# Side-chain swaps in a nanobody against bacterial adenylyl-sulfate kinase

A protein surface that mixes charged and nonpolar side chains poses a chemical problem: a binder must cover the greasy groups without stranding the polar ones away from water. The target here, a bacterial adenylyl-sulfate kinase, offered such a mixture on its helices and loops. All structures were computed, and each outcome reflects how a model rated the predicted interface, with nothing measured.

Target sequence: MNVKSTNISWHRALVDREMREKLLGQNGILIWFTGLSGSGKSTIASELEMRLYNMGRLTYLLDGDNVRHGLNSNLGFTKEDRIENIRRTAEVCKLFVDSGIITISTFISPFKDDRDKVRKLLGKDFVEVYVDCPLEVCESRDPKGIYKKARNGEIKDFTGVDSPYEVPDNPEIVVSTNLDTVQQCVNKILDFLSCKVQE

Starting nanobody: EVQLVESGGGTVQPGGSLRLSCEVSGTNFDYNAYGWDRQAPGKQRELVATITISGTTKYADSVKGRFAISRDKDKNTVYLEMNNLKPEDTAVYYCDVRKIGFRGFGSSESWGQGTQVTVSS

Structure prediction before any mutation:
């Protein structure tokens, strides 16, 4: 990653991440949801956010479509713009995590290379949640009619129809929305996030 | 404030059965992991059984196959079914609740006053 600006230097603040996390009583982490459109990513992420909120945790959910209404409003859907969308969003996630915020992201993010860049950036703070739902189930749900539009040719390069989805090799968590309820999926994620069980 | 009330202890002969109950209040029942610990006279407190938020159970080797932990959301109650009881199971049994902690922050553990289980012939 090349820094375009010149005459800039990295400054270290007196208040560091450990101090912020102690102040908040929580650790920052990035929970990155990946999966097909219609797989249930946003539903599970929203329920997870609500559960964490009810537990007194500070969270922030970054939805792939929502960021395009502001932060990424200058980006389209070219390959270059798609890569920049993920890169920029990952840098924002890093800042939120460094602030001690439990950060949740819902991006299809179909390509391993793009997710691996986020993983490299966040390191041990990156939790990949693969939302496993067969294409045919996602398509049968089609709540927004978007698969129908893709099959009709109204949308090109649609993930799962005429563009590939690369299943993660080693996600930290897999949830199966065709097999389990939303609550069961959220509970599995919460089990993973619990640091505990110290005796 | 989380409150835990254990009940169901008593005296039983070897090979007998008991069901311990733990009523939980002051927290959202579904948001916690639960467990049962025990402490025999002159012994260290030991973890007997746990049930996670997702319902996964784990048991100490000494009770595996004889004890079963479960929960009932409608009654806000955690249970320990104890079968084929042995004299070495004699102890005070404590219900515990663990709130979710992330990497050690925000973790908490609470437990009740305990209920006595005595296995004697």
């Amino acid at each position: 990653m090349n820094v375009k600006s010149t005459n800039i230097s990295w400054h270290r603040a007196l208040v560091d991440r450990e101090m912020r996390e102690k102040l908040l009583g929580q650790n920052g982490i990035l929970i990155w949801f990946t999966g097909l459109s219609g797989s249930g990513k946003s539903t599970i992420a929203s329920e997870l956010e609500m559960r964490l909120y009810n537990m007194g945790r500070l969270t922030y959910l970054l939805d792939g479509d929502n960021v395009r209404h502001g932060l990424n409003s200058n980006l389209g859907f070219t390959k270059e713009d798609r890569i920049e969308n993920i890169r920029r969003t990952a840098e924002v996630c890093k800042l939120f995590v460094d602030s001690g915020i439990i950060t949740i992201s819902t991006f299809i993010s179909p390509f391993k290379d793009d997710r691996d860049k986020v993983r490299k950036l966040l390191g041990k703070d990156f939790v990949e949640v693969y939302v496993d739902c067969p294409l045919e189930v996602c398509e049968s749900r089609d709540p927004k009619g978007i698969y129908k539009k893709a099959r009709n040719g109204e949308i090109k390069d649609f993930t799962g129809v005429d563009s590939p989805y690369e299943v993660p090799d080693n996600p930290e968590i897999v949830v199966s929305t065709n097999l389990d309820t939303v609550q069961q999926c959220v509970n599995k994620i919460l089990d993973f996030l619990s640091c505990k069980v110290q005796e | 404030e989380v409150q835990l009330v254990e009940s169901g202890g008593g005296t039983v002969q070897p090979g007998g059965s008991l069901r311990l109950s733990c009523e939980v209040s002051g927290t959202n029942f579904d948001y916690n992991a639960y467990g049962w610990d025990r402490q025999a006279p002159g012994k260290q407190r030991e973890l007997v059984a746990t049930i996670t938020i997702s319902g996964t159970t784990k048991y100490a080797d000494s009770v595996k196959g004889r004890f079963a932990i479960s929960r009932d959301k409608d009654k806000n109650t955690v249970y320990l079914e104890m079968n084929n009881l042995k004299p070495e199971d004699t102890a005070v049994y404590y219900c515990d609740v663990r709130k979710i902690g992330f990497r050690g922050f925000g973790s908490s553990e609470s437990w009740g006053q305990g209920t006595q289980v005595t296995v004697s012939s």

Numbering runs sequentially along each chain and follows no antibody scheme. Residues belong to the binder unless identified as the target's. The starting nanobody could not be placed reliably on the target, and each step was compared with the best design so far.

## Step 1: Y to I at position 31 and G to V at position 101

Y31 in the CDR1 loop and G101 in CDR3 had no established contacts. Replacing both with branched, nonpolar residues was predicted to be damaging. The variant also lacked a reliable pose, leaving the cause unknown.

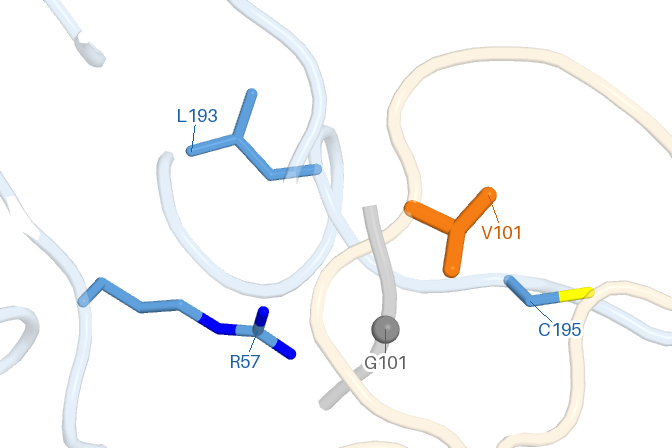
G to V at position 101 near target R57, L193 and C195, with the old side chain gray, the new one orange and target residues blue. The close-ups each come from a single predicted structure, whose polar contacts are dashed; only those that persist from model to model count as bonds in the text.

## Step 2: N to R at position 32, F to T at position 102 and R to K at position 103

N32 in CDR1 and F102 and R103 in CDR3 had no known partners. The swaps, which added a positive charge and removed an aromatic ring, were computed to be unfavorable. Placement remained uncertain.

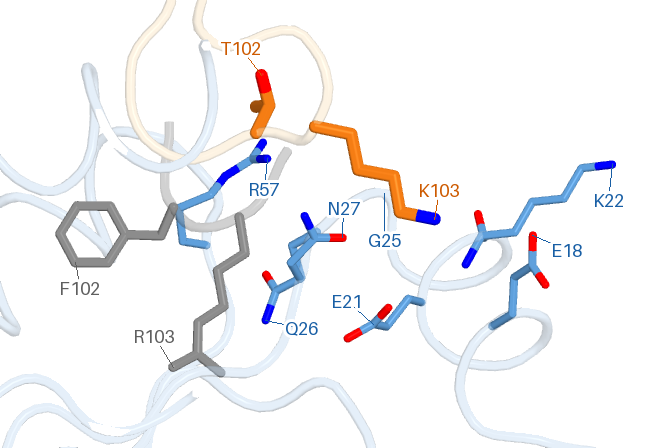
R to K at position 103 and F to T at position 102, overlaid near target E18, E21, N27 and R57.

## Step 3: I to T at position 53 and G to V at position 101

Neither I53 in CDR2 nor G101 had an assignable contact. Making the first more polar and the second bulkier was predicted to be damaging, and no dependable interface emerged to explain why.

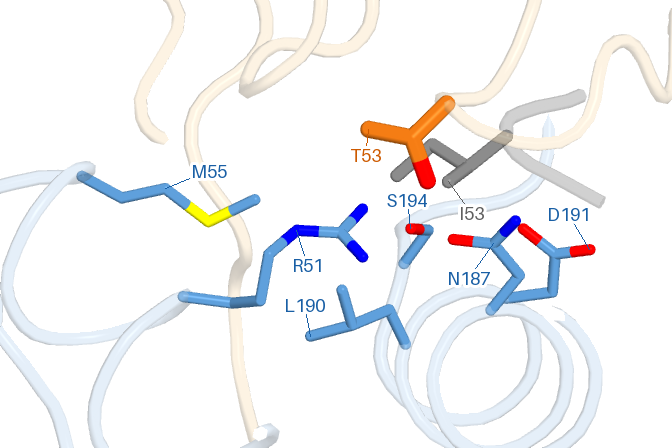
I to T at position 53 with target M55, N187, L190 and D191.

## Step 4: S to K at position 54 and G to R at position 101

S54 in CDR2 and G101 were small residues without defined partners. Long, positively charged replacements were computed to be unfavorable. The binder still had no settled position.

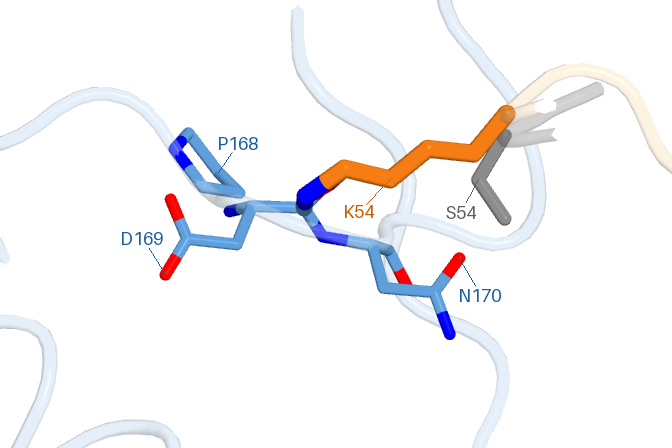
S to K at position 54, overlaid near target P168, D169 and N170.

## Step 5: I to T at position 53 and F to L at position 102

What I53 and F102 touched was unknown. Reducing the nonpolar bulk of both was predicted to be damaging, again without a trustworthy pose.

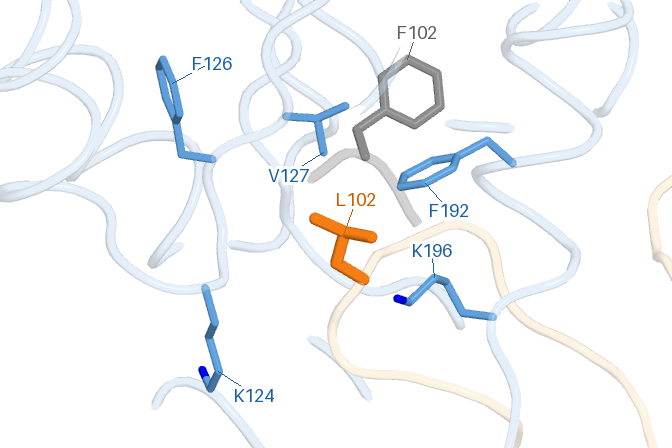
F to L at position 102, overlaid near target F126, V127, F192 and K196.

## Step 6: Y to I at position 31, I to T at position 53 and T to A at position 57

Y31, I53 and the CDR2 residue T57 lacked established contacts. Shrinking all three was computed to be unfavorable, and the uncertain structure singled out no cause.

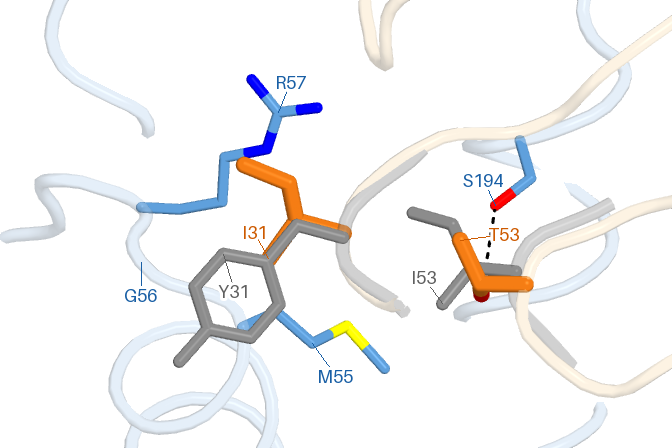
Y to I at position 31 and I to T at position 53, overlaid near target M55, R57 and S194.

## Step 7: Y to M at position 31 and R to K at position 98

Y31 and the CDR3 residue R98 had no identifiable partners. These swaps removed a ring but kept the positive charge, and were predicted to be damaging. The variant remained unplaced, and the starting sequence was still the best design so far.

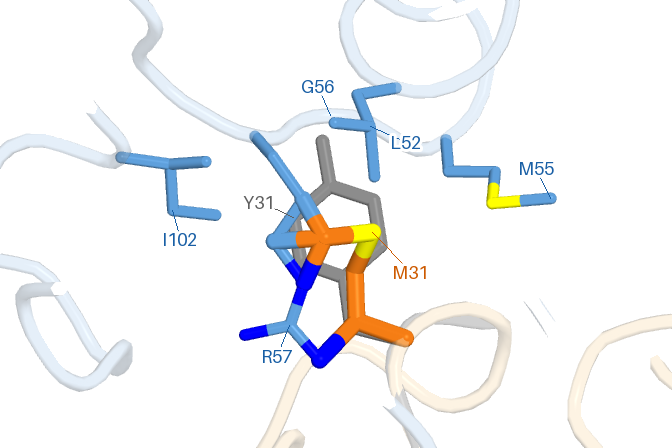
Y to M at position 31, overlaid near target L52, M55, R57 and I102.

## Step 8: R to N at position 98

R98, long and positively charged, had no defined contact. A short, neutral amide in its place was predicted to be advantageous and was carried forward.

The binder now adopted a credible pose, with N98 against target K196. Removing a positive charge beside that lysine may have relieved repulsion, although the earlier uncertain pose prevented a direct comparison.

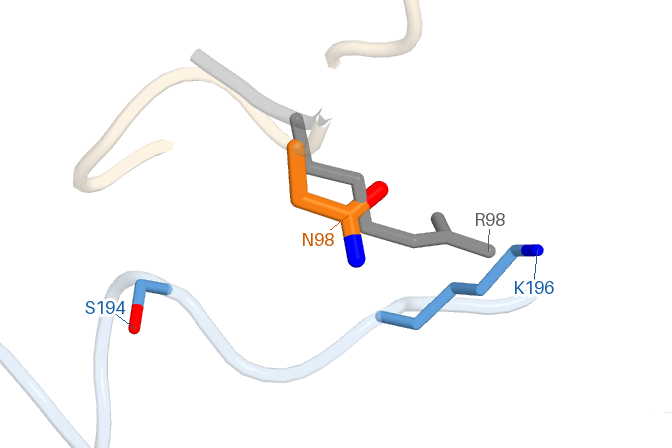
R to N at position 98, overlaid near target S194 and K196.

## Step 9: G to V at position 101, G to K at position 104 and F to R at position 105

In CDR3, G101 grazed target I102 and L193, G104 brushed target V197, Q198 and E199, and F105 lightly met target V197. Together the swaps were computed to be strongly unfavorable.

The reliable pose disappeared. The loop may not have accommodated so much new bulk and charge in this arrangement, but no individual swap could be blamed.

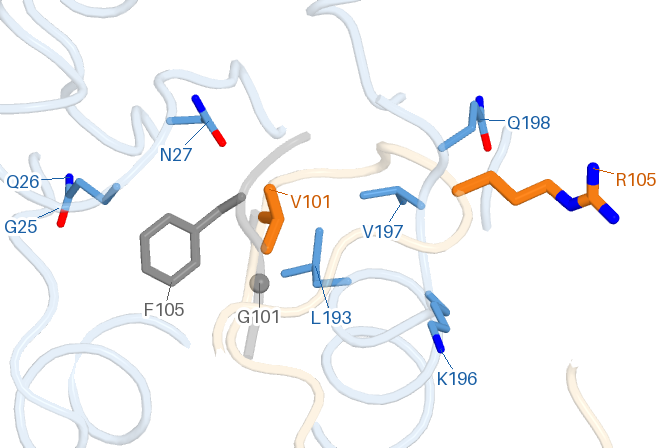
F to R at position 105 and G to V at position 101, overlaid near target N27, L193 and V197.

## Step 10: Y to W at position 31, A to N at position 33 and F to L at position 105

Y31 rested on target N54 and M55, while A33 in CDR1 skimmed target S194 and F105 skimmed target V197. The combination was predicted to be severely damaging.

The variant could no longer be placed with confidence. Crowding from two larger CDR1 residues was one possible cause, inseparable from the loss of the F105 ring.

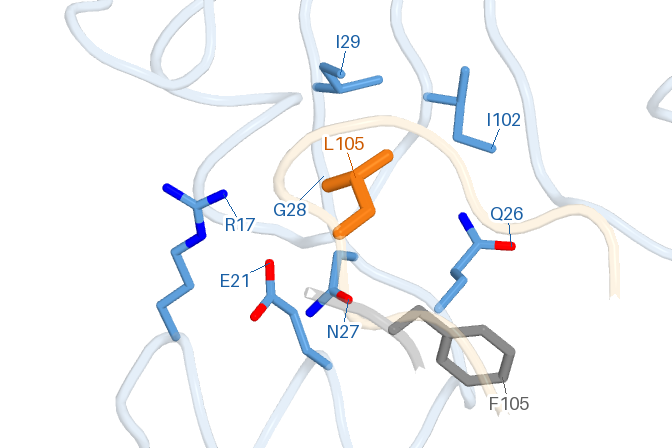
F to L at position 105, overlaid near target N27, I29 and I102.

## Step 11: G to A at position 101

G101 made only glancing contact with target I102 and L193. Adding a methyl group was computed to be unfavorable, and the pose became uncertain. Glycine permits backbone shapes that other residues resist, which may have mattered in this version of the binder.

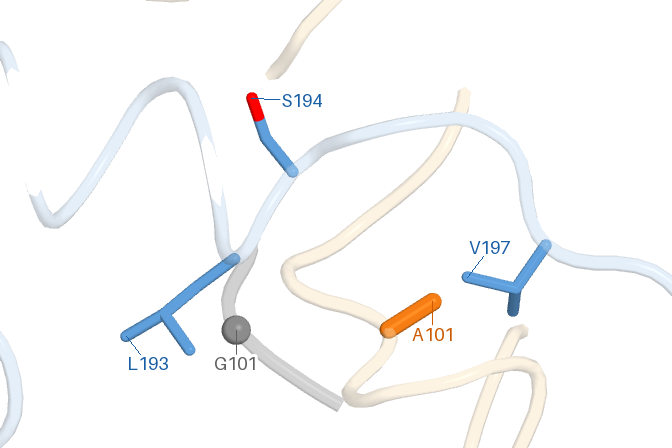
G to A at position 101, overlaid near target L193, S194 and V197.

## Step 12: G to V at position 101

The same glycine, at the edge of target I102 and L193, was replaced by valine. The swap was predicted to be damaging.

The binder shifted, and V101 packed against target C195. I53 gained contact with target N187 and L190, and the F102 backbone hydrogen-bonded to target N27, while T52 lost target D191. These contacts did not explain the decline, and N98 remained the only retained swap.

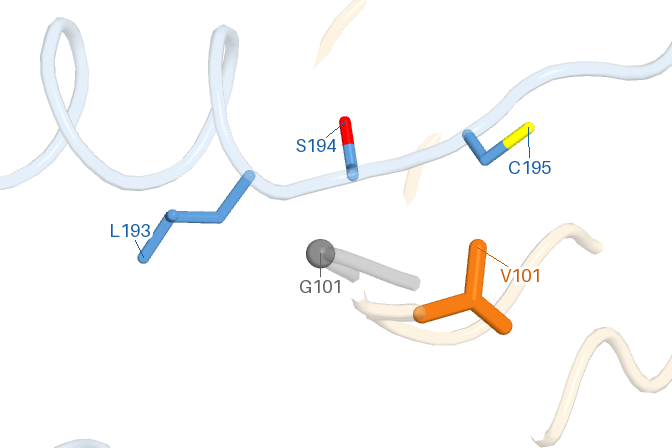
G to V at position 101, overlaid near target L193, S194 and C195.

## Step 13: I to F at position 53 and F to R at position 105

I53 lay against target S194, and F105 only grazed target V197. This pair was computed to be favorable and became part of the best design so far.

In a shifted pose, F53 packed on target M55, N187 and L190, and its backbone hydrogen-bonded to target N187 and D191. R105 met target G25. Y31 left target N54 and M55 for packing and a backbone hydrogen bond with target R51, N98 reached target M55, and T52 lost target D191. An aromatic ring plausibly suited the nonpolar methionine and leucine, but its contribution was not separated from that of R105.

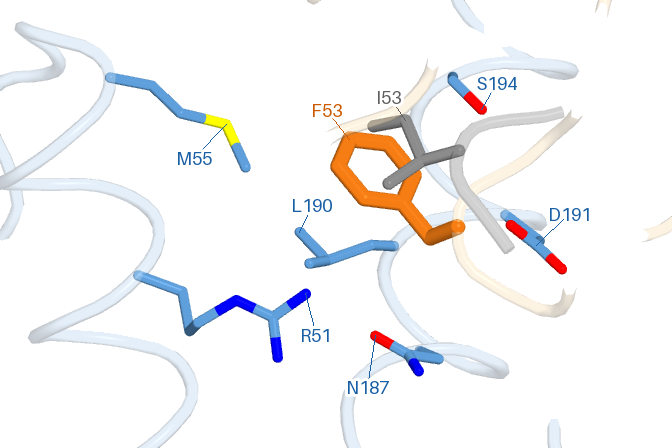
I to F at position 53 with target M55, N187, L190 and D191.

## Step 14: S to D at position 54 and F to N at position 102

S54 hydrogen-bonded to target D191 through both backbone and side chain. F102 packed on target I102 and L193, with a backbone hydrogen bond to target N27. The swaps were predicted to be highly damaging.

No dependable pose survived. D54 would have faced another negative charge, and N102 would have offered a polar amide to a greasy patch, so either could have been responsible.

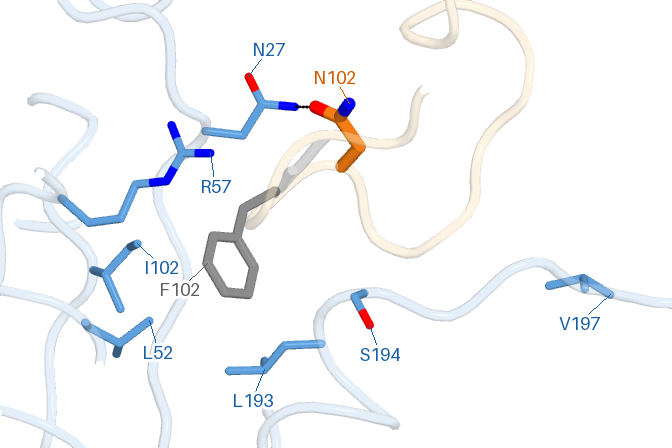
F to N at position 102 with target N27, I102 and L193.

## Step 15: Y to I at position 31, I to T at position 100 and G to K at position 104

Y31 packed on target R51 and Q183 and hydrogen-bonded to that arginine through its backbone. I100 in CDR3 brushed target R57 and S194, and G104 had no persistent partner. The set was computed to be strongly unfavorable. The pose was lost, for reasons the contacts left unclear.

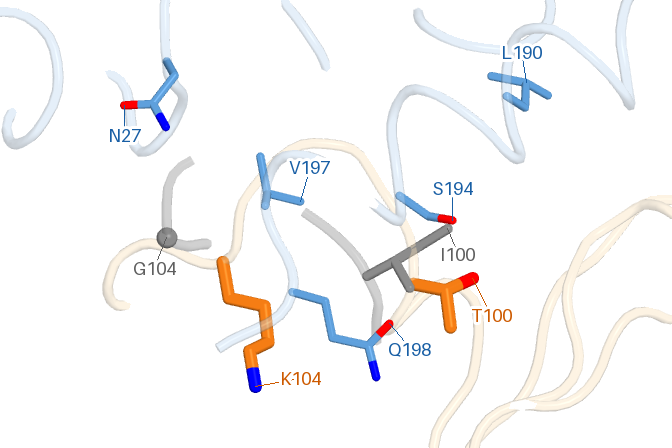
I to T at position 100 and G to K at position 104 with target N27, L190, S194 and V197.

## Step 16: Y to I at position 31, G to V at position 101 and G to K at position 104

Y31 again started against target R51 and Q183, G101 grazed target R57, L193 and S194, and G104 lacked a steady contact. These swaps were predicted to be advantageous, and all three were kept.

I31 preserved the packing and backbone hydrogen bond with target R51, and K104 just reached target N27. V101 packed on target C195 and formed a backbone-to-backbone hydrogen bond with target L193. Framework residues L47 and D61 gained target C195 and E199, respectively, while F102 lost its hydrogen bond to target N27.

Valine favors an extended backbone, which may have helped CDR3 pair with the target chain. Any such benefit depended on context, since the same swap alone was unfavorable in step 12. The contrast with step 15 suggested that gaining V101, keeping I100, or both mattered.

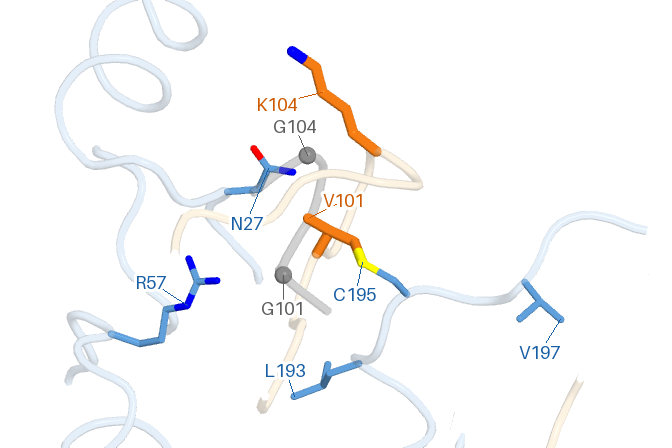
G to V at position 101 and G to K at position 104 with target N27, L193 and C195.

## Step 17: R to G at position 103 and G to A at position 106

R103 packed on target N27, close to the like charge of target R17. G106 in CDR3 had no lasting contact. The pair was computed to be unfavorable and was not kept.

G103 only skimmed target G25 and V197, and A106 found no steady partner. The binder shifted, separating L47 from target C195 and V197, and D61 from target E199. Lost packing or altered loop flexibility may have outweighed any relief of charge repulsion.

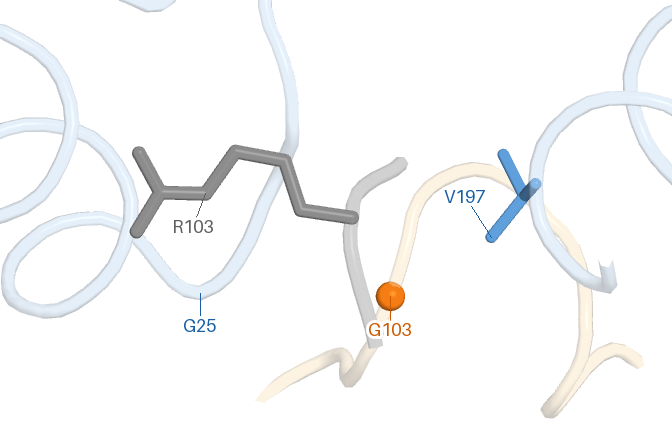
R to G at position 103, overlaid near target G25 and V197.

## The final design

The best design overall came from step 16 and carried I31, F53, N98, V101, K104 and R105. Its predicted binding was far better than that of the start, although the modelled interface was only moderately confident.

Final nanobody: EVQLVESGGGTVQPGGSLRLSCEVSGTNFDINAYGWDRQAPGKQRELVATITFSGTTKYADSVKGRFAISRDKDKNTVYLEMNNLKPEDTAVYYCDVNKIVFRKRGSSESWGQGTQVTVSS

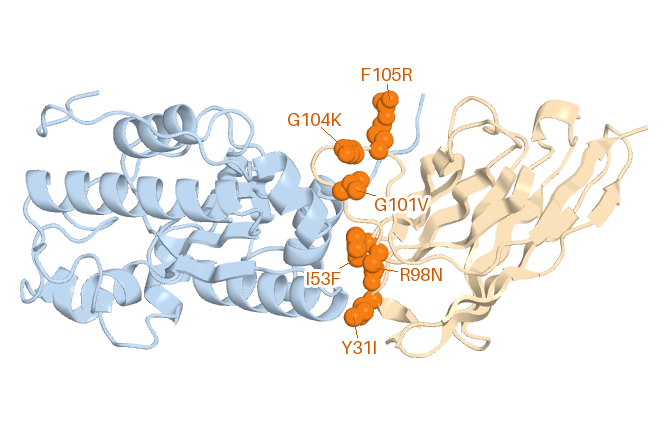
The whole final complex, with the target pale blue, the binder pale orange and side chains that differ from the start as orange spheres.

## What the predictions favored at this site

The predictions favored nonpolar packing supported by backbone hydrogen bonds. In CDR2, aromatic F53 covered target M55 and L190, while small, neutral S54 hydrogen-bonded to target D191. In CDR3, the backbones of K99 and V101 paired with target C195 and L193, respectively. Nonpolar I100 packed on target L193, and F102 covered target N27, I29, I102 and L193. Outside these loops, I31 met target R51, where tyrosine had also served, and framework L47 lay on target C195 and V197.

Neutral asparagine in place of arginine at position 98 was the only gain traced to a single swap. Valine at position 101 was favored only alongside other changes, and neither it nor alanine helped alone in the earlier pose. With the caution that these swaps were tested in groups, the predictions argued against an acid at position 54, polar replacements at positions 100 and 102, and stripping the side chain from R103 merely because a like charge lay nearby.